Engineer: The target is a CENP-V/GFA domain-containing protein from Actinomycetota.

Target sequence: MNNGKTSNQTVNSQVTGSCACGNIRFRIKGELRDVVNCHCDPCRHWTGHFMAGTSTQIENFFFESDSTLTWWNRTEEVKYGFCSNCGSSLFWEDRGRDKTRAITAGALDPPTGLKTVLNIFSNSVSDYHQLDERIDATSDDLPADQKADRSA

Starting nanobody, numbered sequentially: QVQLVESGGGSVQAGGSLRLSCAASGVTGFIVNMGWFRQAPGKQREFVAAIEGIFWDEYYADSVKGRFTITRDNAKNTMYLQMDSLKPEDTAVYYCNAVRHIKGSEKEHYWGQGTQVTVSS

Predicted complex (target, then binder):
């Protein structure tokens, strides 16, 4: 367990985060992507509403403590990370994507400097929820056809 | 309206390095992809590198893998292309590209005016 202070805590631009009970704590030394809300069925059931997600490069992410970090393999490719003590939903990982870490935005200690910029899987939003129309939305994942974009 | 301005082009000897920058302004919404394309005289424009999607996945053309590195500074809305071990065949006009998702699955593409890179043997 990393209970000690790291040198990275002296950088004003660093963002920290934790689970609700504090057993999992982490720090980001670098940029975080602005927040994207995922409304897909698995994320809605896992979080109880939707997954507000941010992402960073894995080399910029550092655990200070992770003793209760637990992973649920939802599929062969996708796993969700959570705290086994308090249940906080913290991380999303895709086996084919190992250079970044997706983090639930609610786990970050404010101020984050982030804003919500996109809703994805907007057709899966539950009937009790009305999306903010000022925020862009797509019916499915982003981007649907990356090969076509690269072929210019 | 999103506008892209490239800089950092120029002339360099083979084996040298250049760093291209692409500054985006007027951004309203989420720019899902940013990348670089290049076009040599008499050839079709070709993909070079991109940072794509909500996870910032990096993609490179086979011809530049290991030599070029793309990075993105979201706070400055700026993307960079570090070009190392340059070869004469890298000579081209380099274009910055950005893609924004709009309503539904529609996409808008934005292009810069281009910056010339010339690599002498």
């Amino acid at each position: 367990m990393n209970n000690g202070k790291t040198s990275n805590q002296t950088v004003n631009s660093q963002v920290t985060g934790s689970c609700a009970c504090g057993n999992i704590r982490f720090r980001i030394k670098g940029e975080l992507r602005d927040v994207v809300n995922c409304h897909c069925d698995p994320c809605r059931h896992w979080t109880g509403h939707f997954m507000a997600g941010t992402s960073t490069q894995i080399e910029n992410f550092f655990f200070e403590s992770d003793s209760t970090l637990t992973w649920w393999n939802r599929t062969e490719e996708v796993k969700y990370g959570f705290c086994s003590n308090c249940g906080s939903s913290l991380f999303w990982e895709d086996r084919g994507r190992d250079k970044t870490r997706a983090i639930t935005a609610g786990a970050l200690d404010p101020p984050t400097g982030l804003k919500t910029v996109l809703n994805i899987f907007s057709n899966s939003v539950s009937d009790y929820h009305q999306l903010d129309e000022r925020i862009d939305a797509t019916s499915d994942d982003l981007p649907a056809d990356q090969k076509a974009d690269r072929s210019a | 309206q999103v506008q892209l301005v490239e800089s950092g082009g120029g002339s360099v000897q083979a084996g040298g390095s250049l760093r291209l920058s692409c500054a985006a302004s007027g951004v309203t919404g989420f720019i899902v992809n940013m990348g670089w394309f290049r076009q040599a005289p008499g050839k079709q424009r070709e993909f070079v590198a991109a940072i794509e999607g909500i996870f910032w996945d990096e993609y490179y053309a086979d011809s530049v893998k290991g030599r070029f590195t793309i990075t993105r500074d979201n706070a400055k809305n700026t993307m960079y292309l570090q070009m190392d071990s340059l070869k004469p065949e890298d000579t081209a006009v380099y274009y910055c590209n950005a893609v924004r998702h709009i309503k539904g699955s529609e996409k808008e593409h934005y292009w810069g005016q281009g910056t010339q890179v010339t690599v002498s043997s």

Analyst: Every structure and change in binding here comes from a computational model, and none is measured.

Engineer: Tell me whether G29D leaves the nanobody binding better or worse than the starting sequence.

Analyst: Worse, by prediction. The substitution puts a negative charge on a flexible CDR1 glycine. Neither version settles into a reliable pose, so no contact explains the loss.

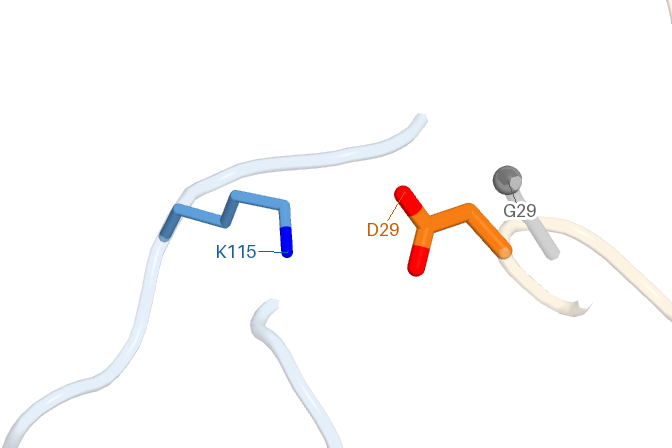
G29D near target K115, with the old binder overlaid on the new pose, the old residue gray, the new one orange and the target blue. Only one of the repeated predictions is pictured each time, with dashes for its possible hydrogen bonds; a bond that most other predictions lack is treated as absent in the text.

Engineer: Would you expect I54D to loosen the binder's hold?

Analyst: Yes, the predicted hold loosens. This CDR2 position trades a hydrophobic side chain for an acid, which is costly to bury. That may be the cause, but the pose is too uncertain to tell.

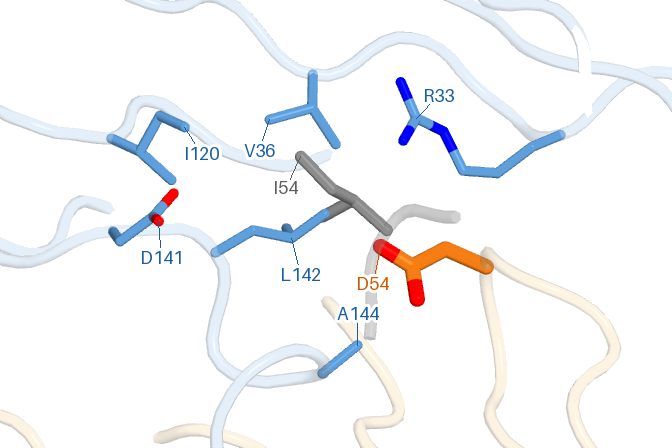
I54D with target R33, V36, I120, D141 and L142.

Engineer: Say we engineered D57E into the binder. Gain, loss, or no real change?

Analyst: No real change is predicted. The CDR2 side chain lengthens but keeps its charge, and there is still no dependable pose to interpret.

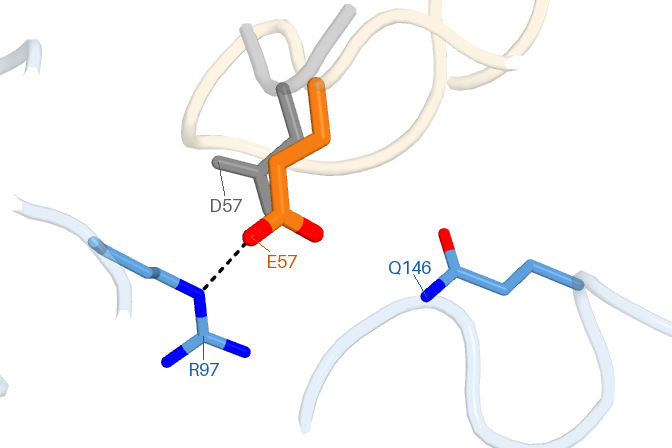
D57E with target R97 and Q146.

Engineer: Does W56D+K107H bind better or worse than the parent sequence?

Analyst: Neither; predicted binding is about equal. CDR2 loses a large aromatic and CDR3 a positive charge. With the pose unresolved, that says little about either position, so the starting sequence remains the parent.

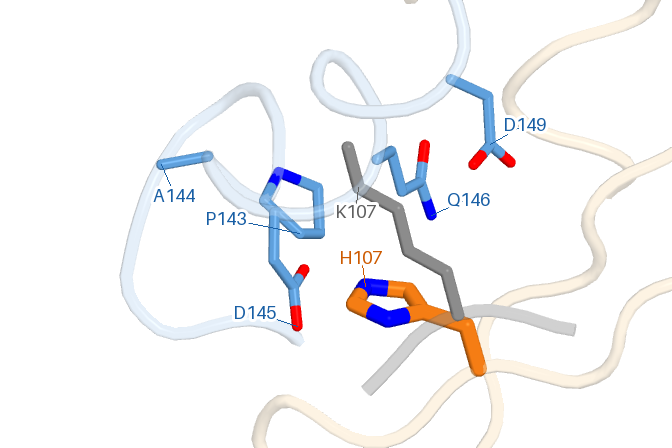
K107H with target P143, D145, Q146 and D149.

Engineer: Would you expect F55Y to weaken the grip?

Analyst: No, the modelled grip tightens, and a credible pose appears. Binder Y55, in CDR2, rests against target W92, R97, D141 and P143 and hydrogen-bonds to D141. Tyrosine keeps the ring and adds a hydroxyl, which plausibly suits this partly hydrophobic, partly charged patch. This mutant becomes the parent sequence.

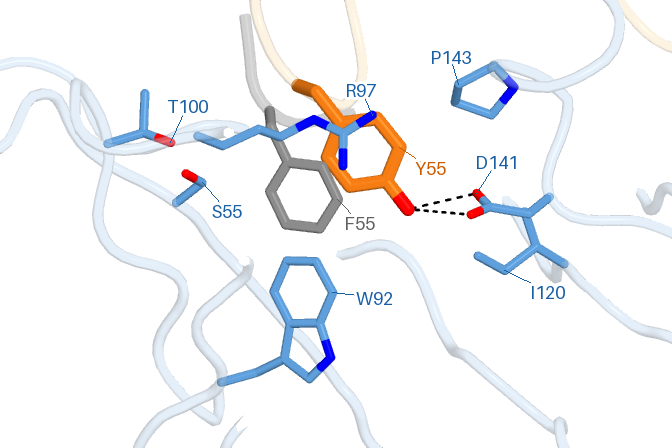
F55Y with target W92, R97, D141 and P143.

Engineer: Say we add N33F+E52D. Gain, loss, or no real change?

Analyst: A large predicted gain. Binder N33, in CDR1, only grazed target Q146 and D149, whereas F33 packs against target L142, P143, Q146 and R150. In CDR2, binder E52 brushed target Q146 and R150, and the shorter D52 sits against target L142.

The pose shifts too. Binder F30 reaches target V36, binder I54 meets target D141, and binder V32 moves from target L142 to P143, while binder H109 leaves target D149. A ring against leucine and proline is an appealing explanation, but neither substitution appears alone, so the credit stays with the pair. Both carry forward.

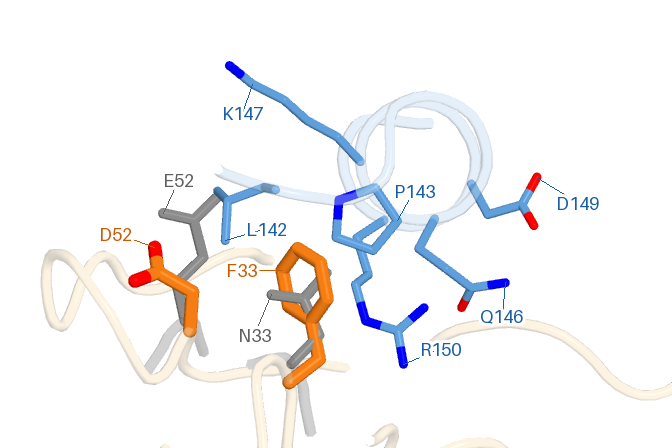
N33F+E52D with target L142, P143, Q146 and R150.

Engineer: Tell me whether Y55N improves on that parent sequence or falls behind it.

Analyst: It falls behind in predicted binding. Binder Y55 touched target W92, R97, D141 and L142, with its hydrogen bond to D141; asparagine keeps only the R97 contact. Binder V32 and I54 also lose contacts, although binder R100 gains packing on target D136. A small polar group apparently cannot span the patch as tyrosine does.

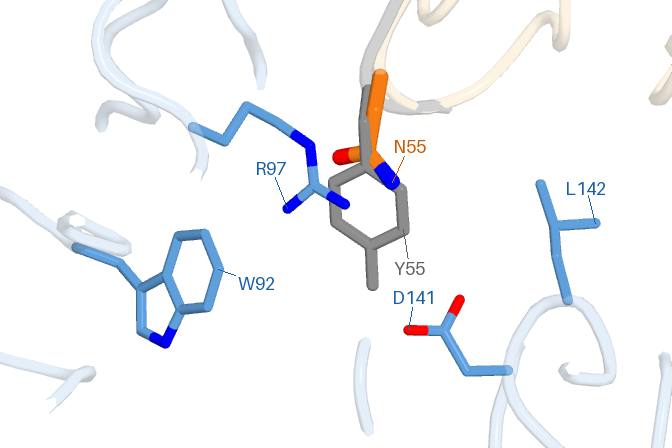
Y55N with target W92, R97, D141 and L142.

Engineer: Would you expect D57K to loosen the hold?

Analyst: Yes, in the model it loosens. Binder D57 formed a salt bridge with target R97. Lysine still lies against that arginine, but now puts positive beside positive. Scattered new contacts, such as binder W56 with target S55, do not appear to compensate, and binder F37 loses target R150.

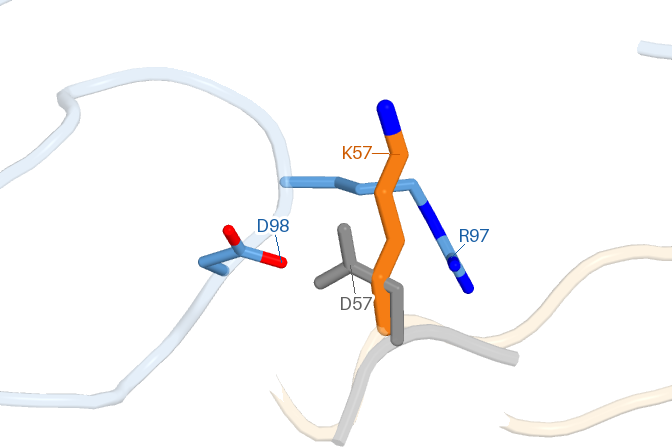
D57K with target R97 and D98.

Engineer: Suppose we build in Y55N+R100S. Gain, loss, or no real change?

Analyst: A large predicted loss. Binder N55 again retains only target R97. In CDR3, binder R100 had a salt bridge to target D136, while serine finds no lasting partner. The pose shifts, and CDR1 loses its contacts from F30 to target V36, V32 to target P143 and F33 to target L142, with V32 moving onto L142.

Y55N alone cost less, which suggests the arginine helps anchor the binder, at least once the tyrosine is gone.

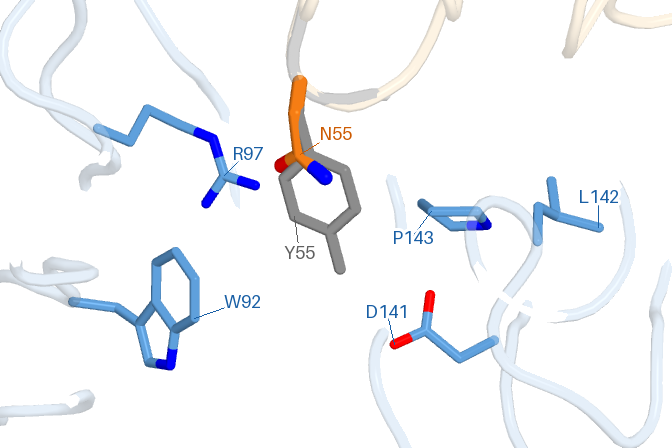
Y55N in the double mutant, with target W92, R97, D141, L142 and P143.

Engineer: Does D52S+G53D leave binding better or worse?

Analyst: Worse, as computed. Binder D52 lay against target L142, and serine makes no consistent contact. Binder position 53 only skims target R33 as either glycine or aspartate, so the new acid gains no salt bridge. Binder Y55 also loses target L142 and binder V32 loses target P143, while binder H101 slides from P143 to L142. Moving the acid along CDR2 seems to disturb the local fit, though either substitution could be responsible.

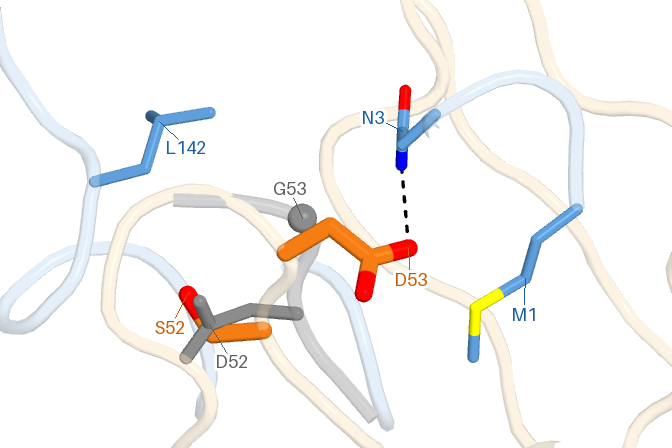
D52S+G53D with target M1, N3 and L142.

Engineer: Would you expect H101S to slacken the hold?

Analyst: No, it is predicted to tighten. Binder H101, in CDR3, leaned on target T138 and P143. Serine keeps T138 and hydrogen-bonds to the backbone of target A137, and neighbouring binder I102 gains a backbone-to-backbone hydrogen bond with A137 as well. Binder F33 picks up target K147 and binder R100 packs on target D136, though binder I54 loses target D141.

The smaller side chain probably lets the loop approach closely enough to pair with the target's main chain. This is the new parent sequence.

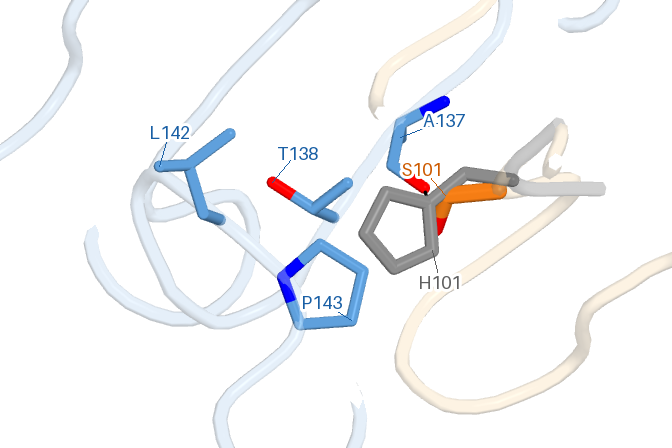
H101S with target A137, T138, L142 and P143.

Engineer: Say we introduce I54L+K107E. Gain, loss, or no real change?

Analyst: No real change in predicted binding. Leucine preserves binder I54's backbone hydrogen bond to target R33 and its contact with target L142, exchanging target L118 for V36, I120 and D141. Binder E107 stays against target P143 and Q146, but the lysine's salt bridge to target D145 gives way to neighbouring like charges, alongside a new hydrogen bond to Q146.

The effects may cancel, or both may be small. The parent sequence keeps I54 and K107.

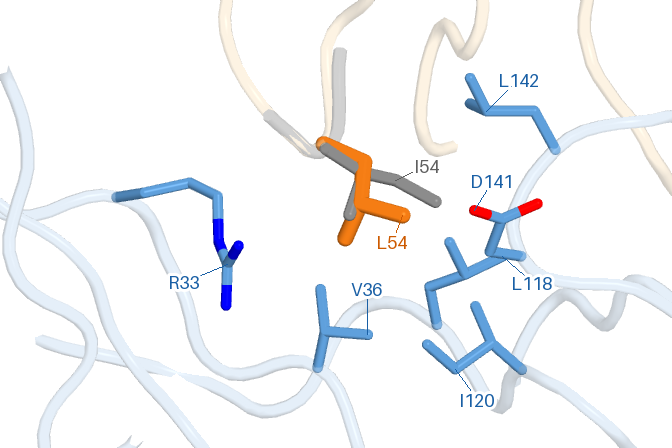
I54L with target R33, V36, L118, I120, D141 and L142.

Engineer: Tell me whether Y59S+S101D binds better or worse than the parent sequence.

Analyst: Worse, the model says. Binder Y59, in CDR2, lay along target K147, and serine instead hydrogen-bonds to target R150. Binder D101 touches target T138 and P143, as histidine did, but lacks serine's bond to the target A137 backbone. Binder N97 also loses its hydrogen bond to target R150. Aspartate typically cannot donate a hydrogen bond as a hydroxyl can, which may matter, but the missing tyrosine could contribute too.

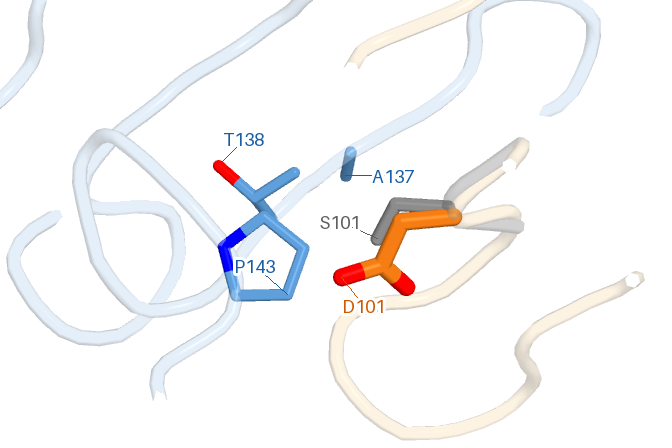
S101D with target A137, T138 and P143.

Engineer: Would you expect D52Y to loosen the grip?

Analyst: Yes, the predicted grip loosens greatly. Binder D52 sat against target L142; tyrosine instead packs on target P143 and hydrogen-bonds to its backbone. The pose shifts, and although binder I54 gains target V36, binder V32, F33 and A50 come away from target P143, L142 and R150, respectively. The ring seems too bulky here, making its own contacts at its neighbours' expense.

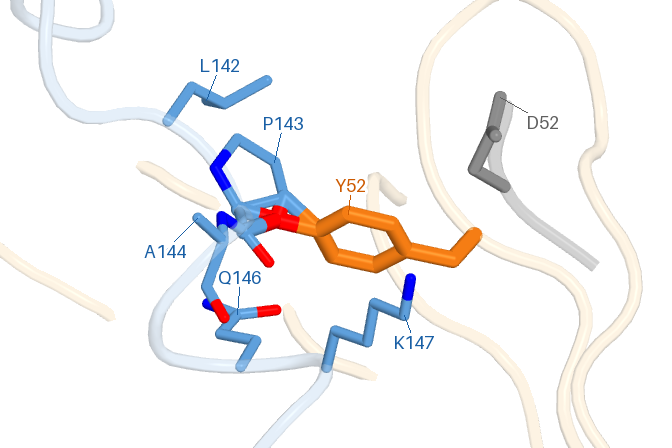
D52Y with target L142, P143, A144, Q146 and K147.

Engineer: Say we put in D57Y. Gain, loss, or no real change?

Analyst: A predicted loss. Tyrosine touches target D94 and R97 and hydrogen-bonds to D94, but gives up binder D57's salt bridge to R97. Binder Y55 loses target R97 too, and binder F33 and F37 lose target K147 and R150. Both lysine and tyrosine fall short here, while glutamate made little difference before the pose was settled, consistent with a preference for negative charge.

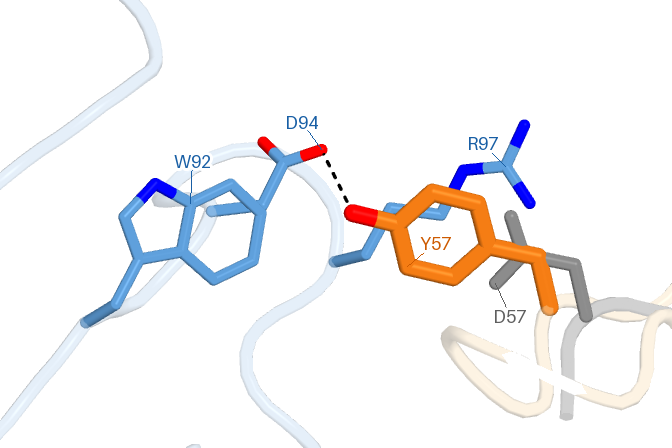
D57Y with target W92, D94 and R97.

Engineer: Which design comes out best overall?

Analyst: The one carrying N33F+E52D+F55Y+H101S. It is predicted to bind far better than the starting nanobody, with a confidently modelled interface.

Its sequence is: QVQLVESGGGSVQAGGSLRLSCAASGVTGFIVFMGWFRQAPGKQREFVAAIDGIYWDEYYADSVKGRFTITRDNAKNTMYLQMDSLKPEDTAVYYCNAVRSIKGSEKEHYWGQGTQVTVSS

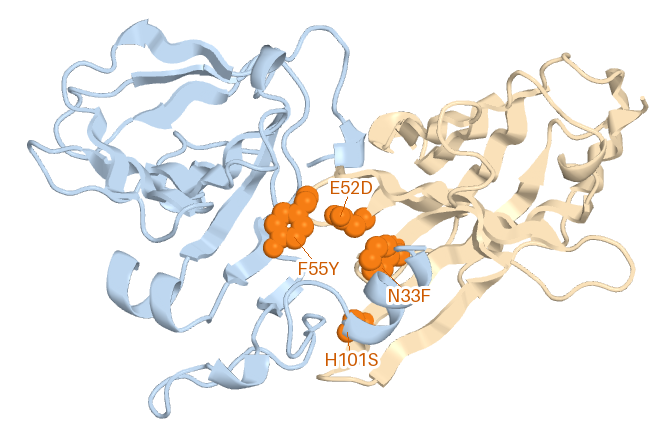
The final complex, with the target pale blue, the binder pale orange and the substituted side chains as orange spheres.

Engineer: What does this target want from a binder?

Analyst: The predictions favor close packing around target L142 and P143 and along Q146, K147 and R150. Aromatic F33 with compact D52 supplies that as a pair, supported by binder V32 and a hydrophobic residue at 54. Binder position 55 does best with tyrosine, whose ring covers target W92 and R97 and which hydrogen-bonds to target D141.

Around that core, they favor an acid at binder 57 facing target R97 and, less directly shown, arginine at binder 100 facing target D136. A small hydrogen-bond donor at binder 101 suits the target A137 backbone.

They disfavor bulk at binder 52, a short side chain at 55, removing the negative charge at 57 and, with less structural evidence, acids at 29 or 54. Above all, a new contact is worth little in these models if it displaces those already holding the interface together.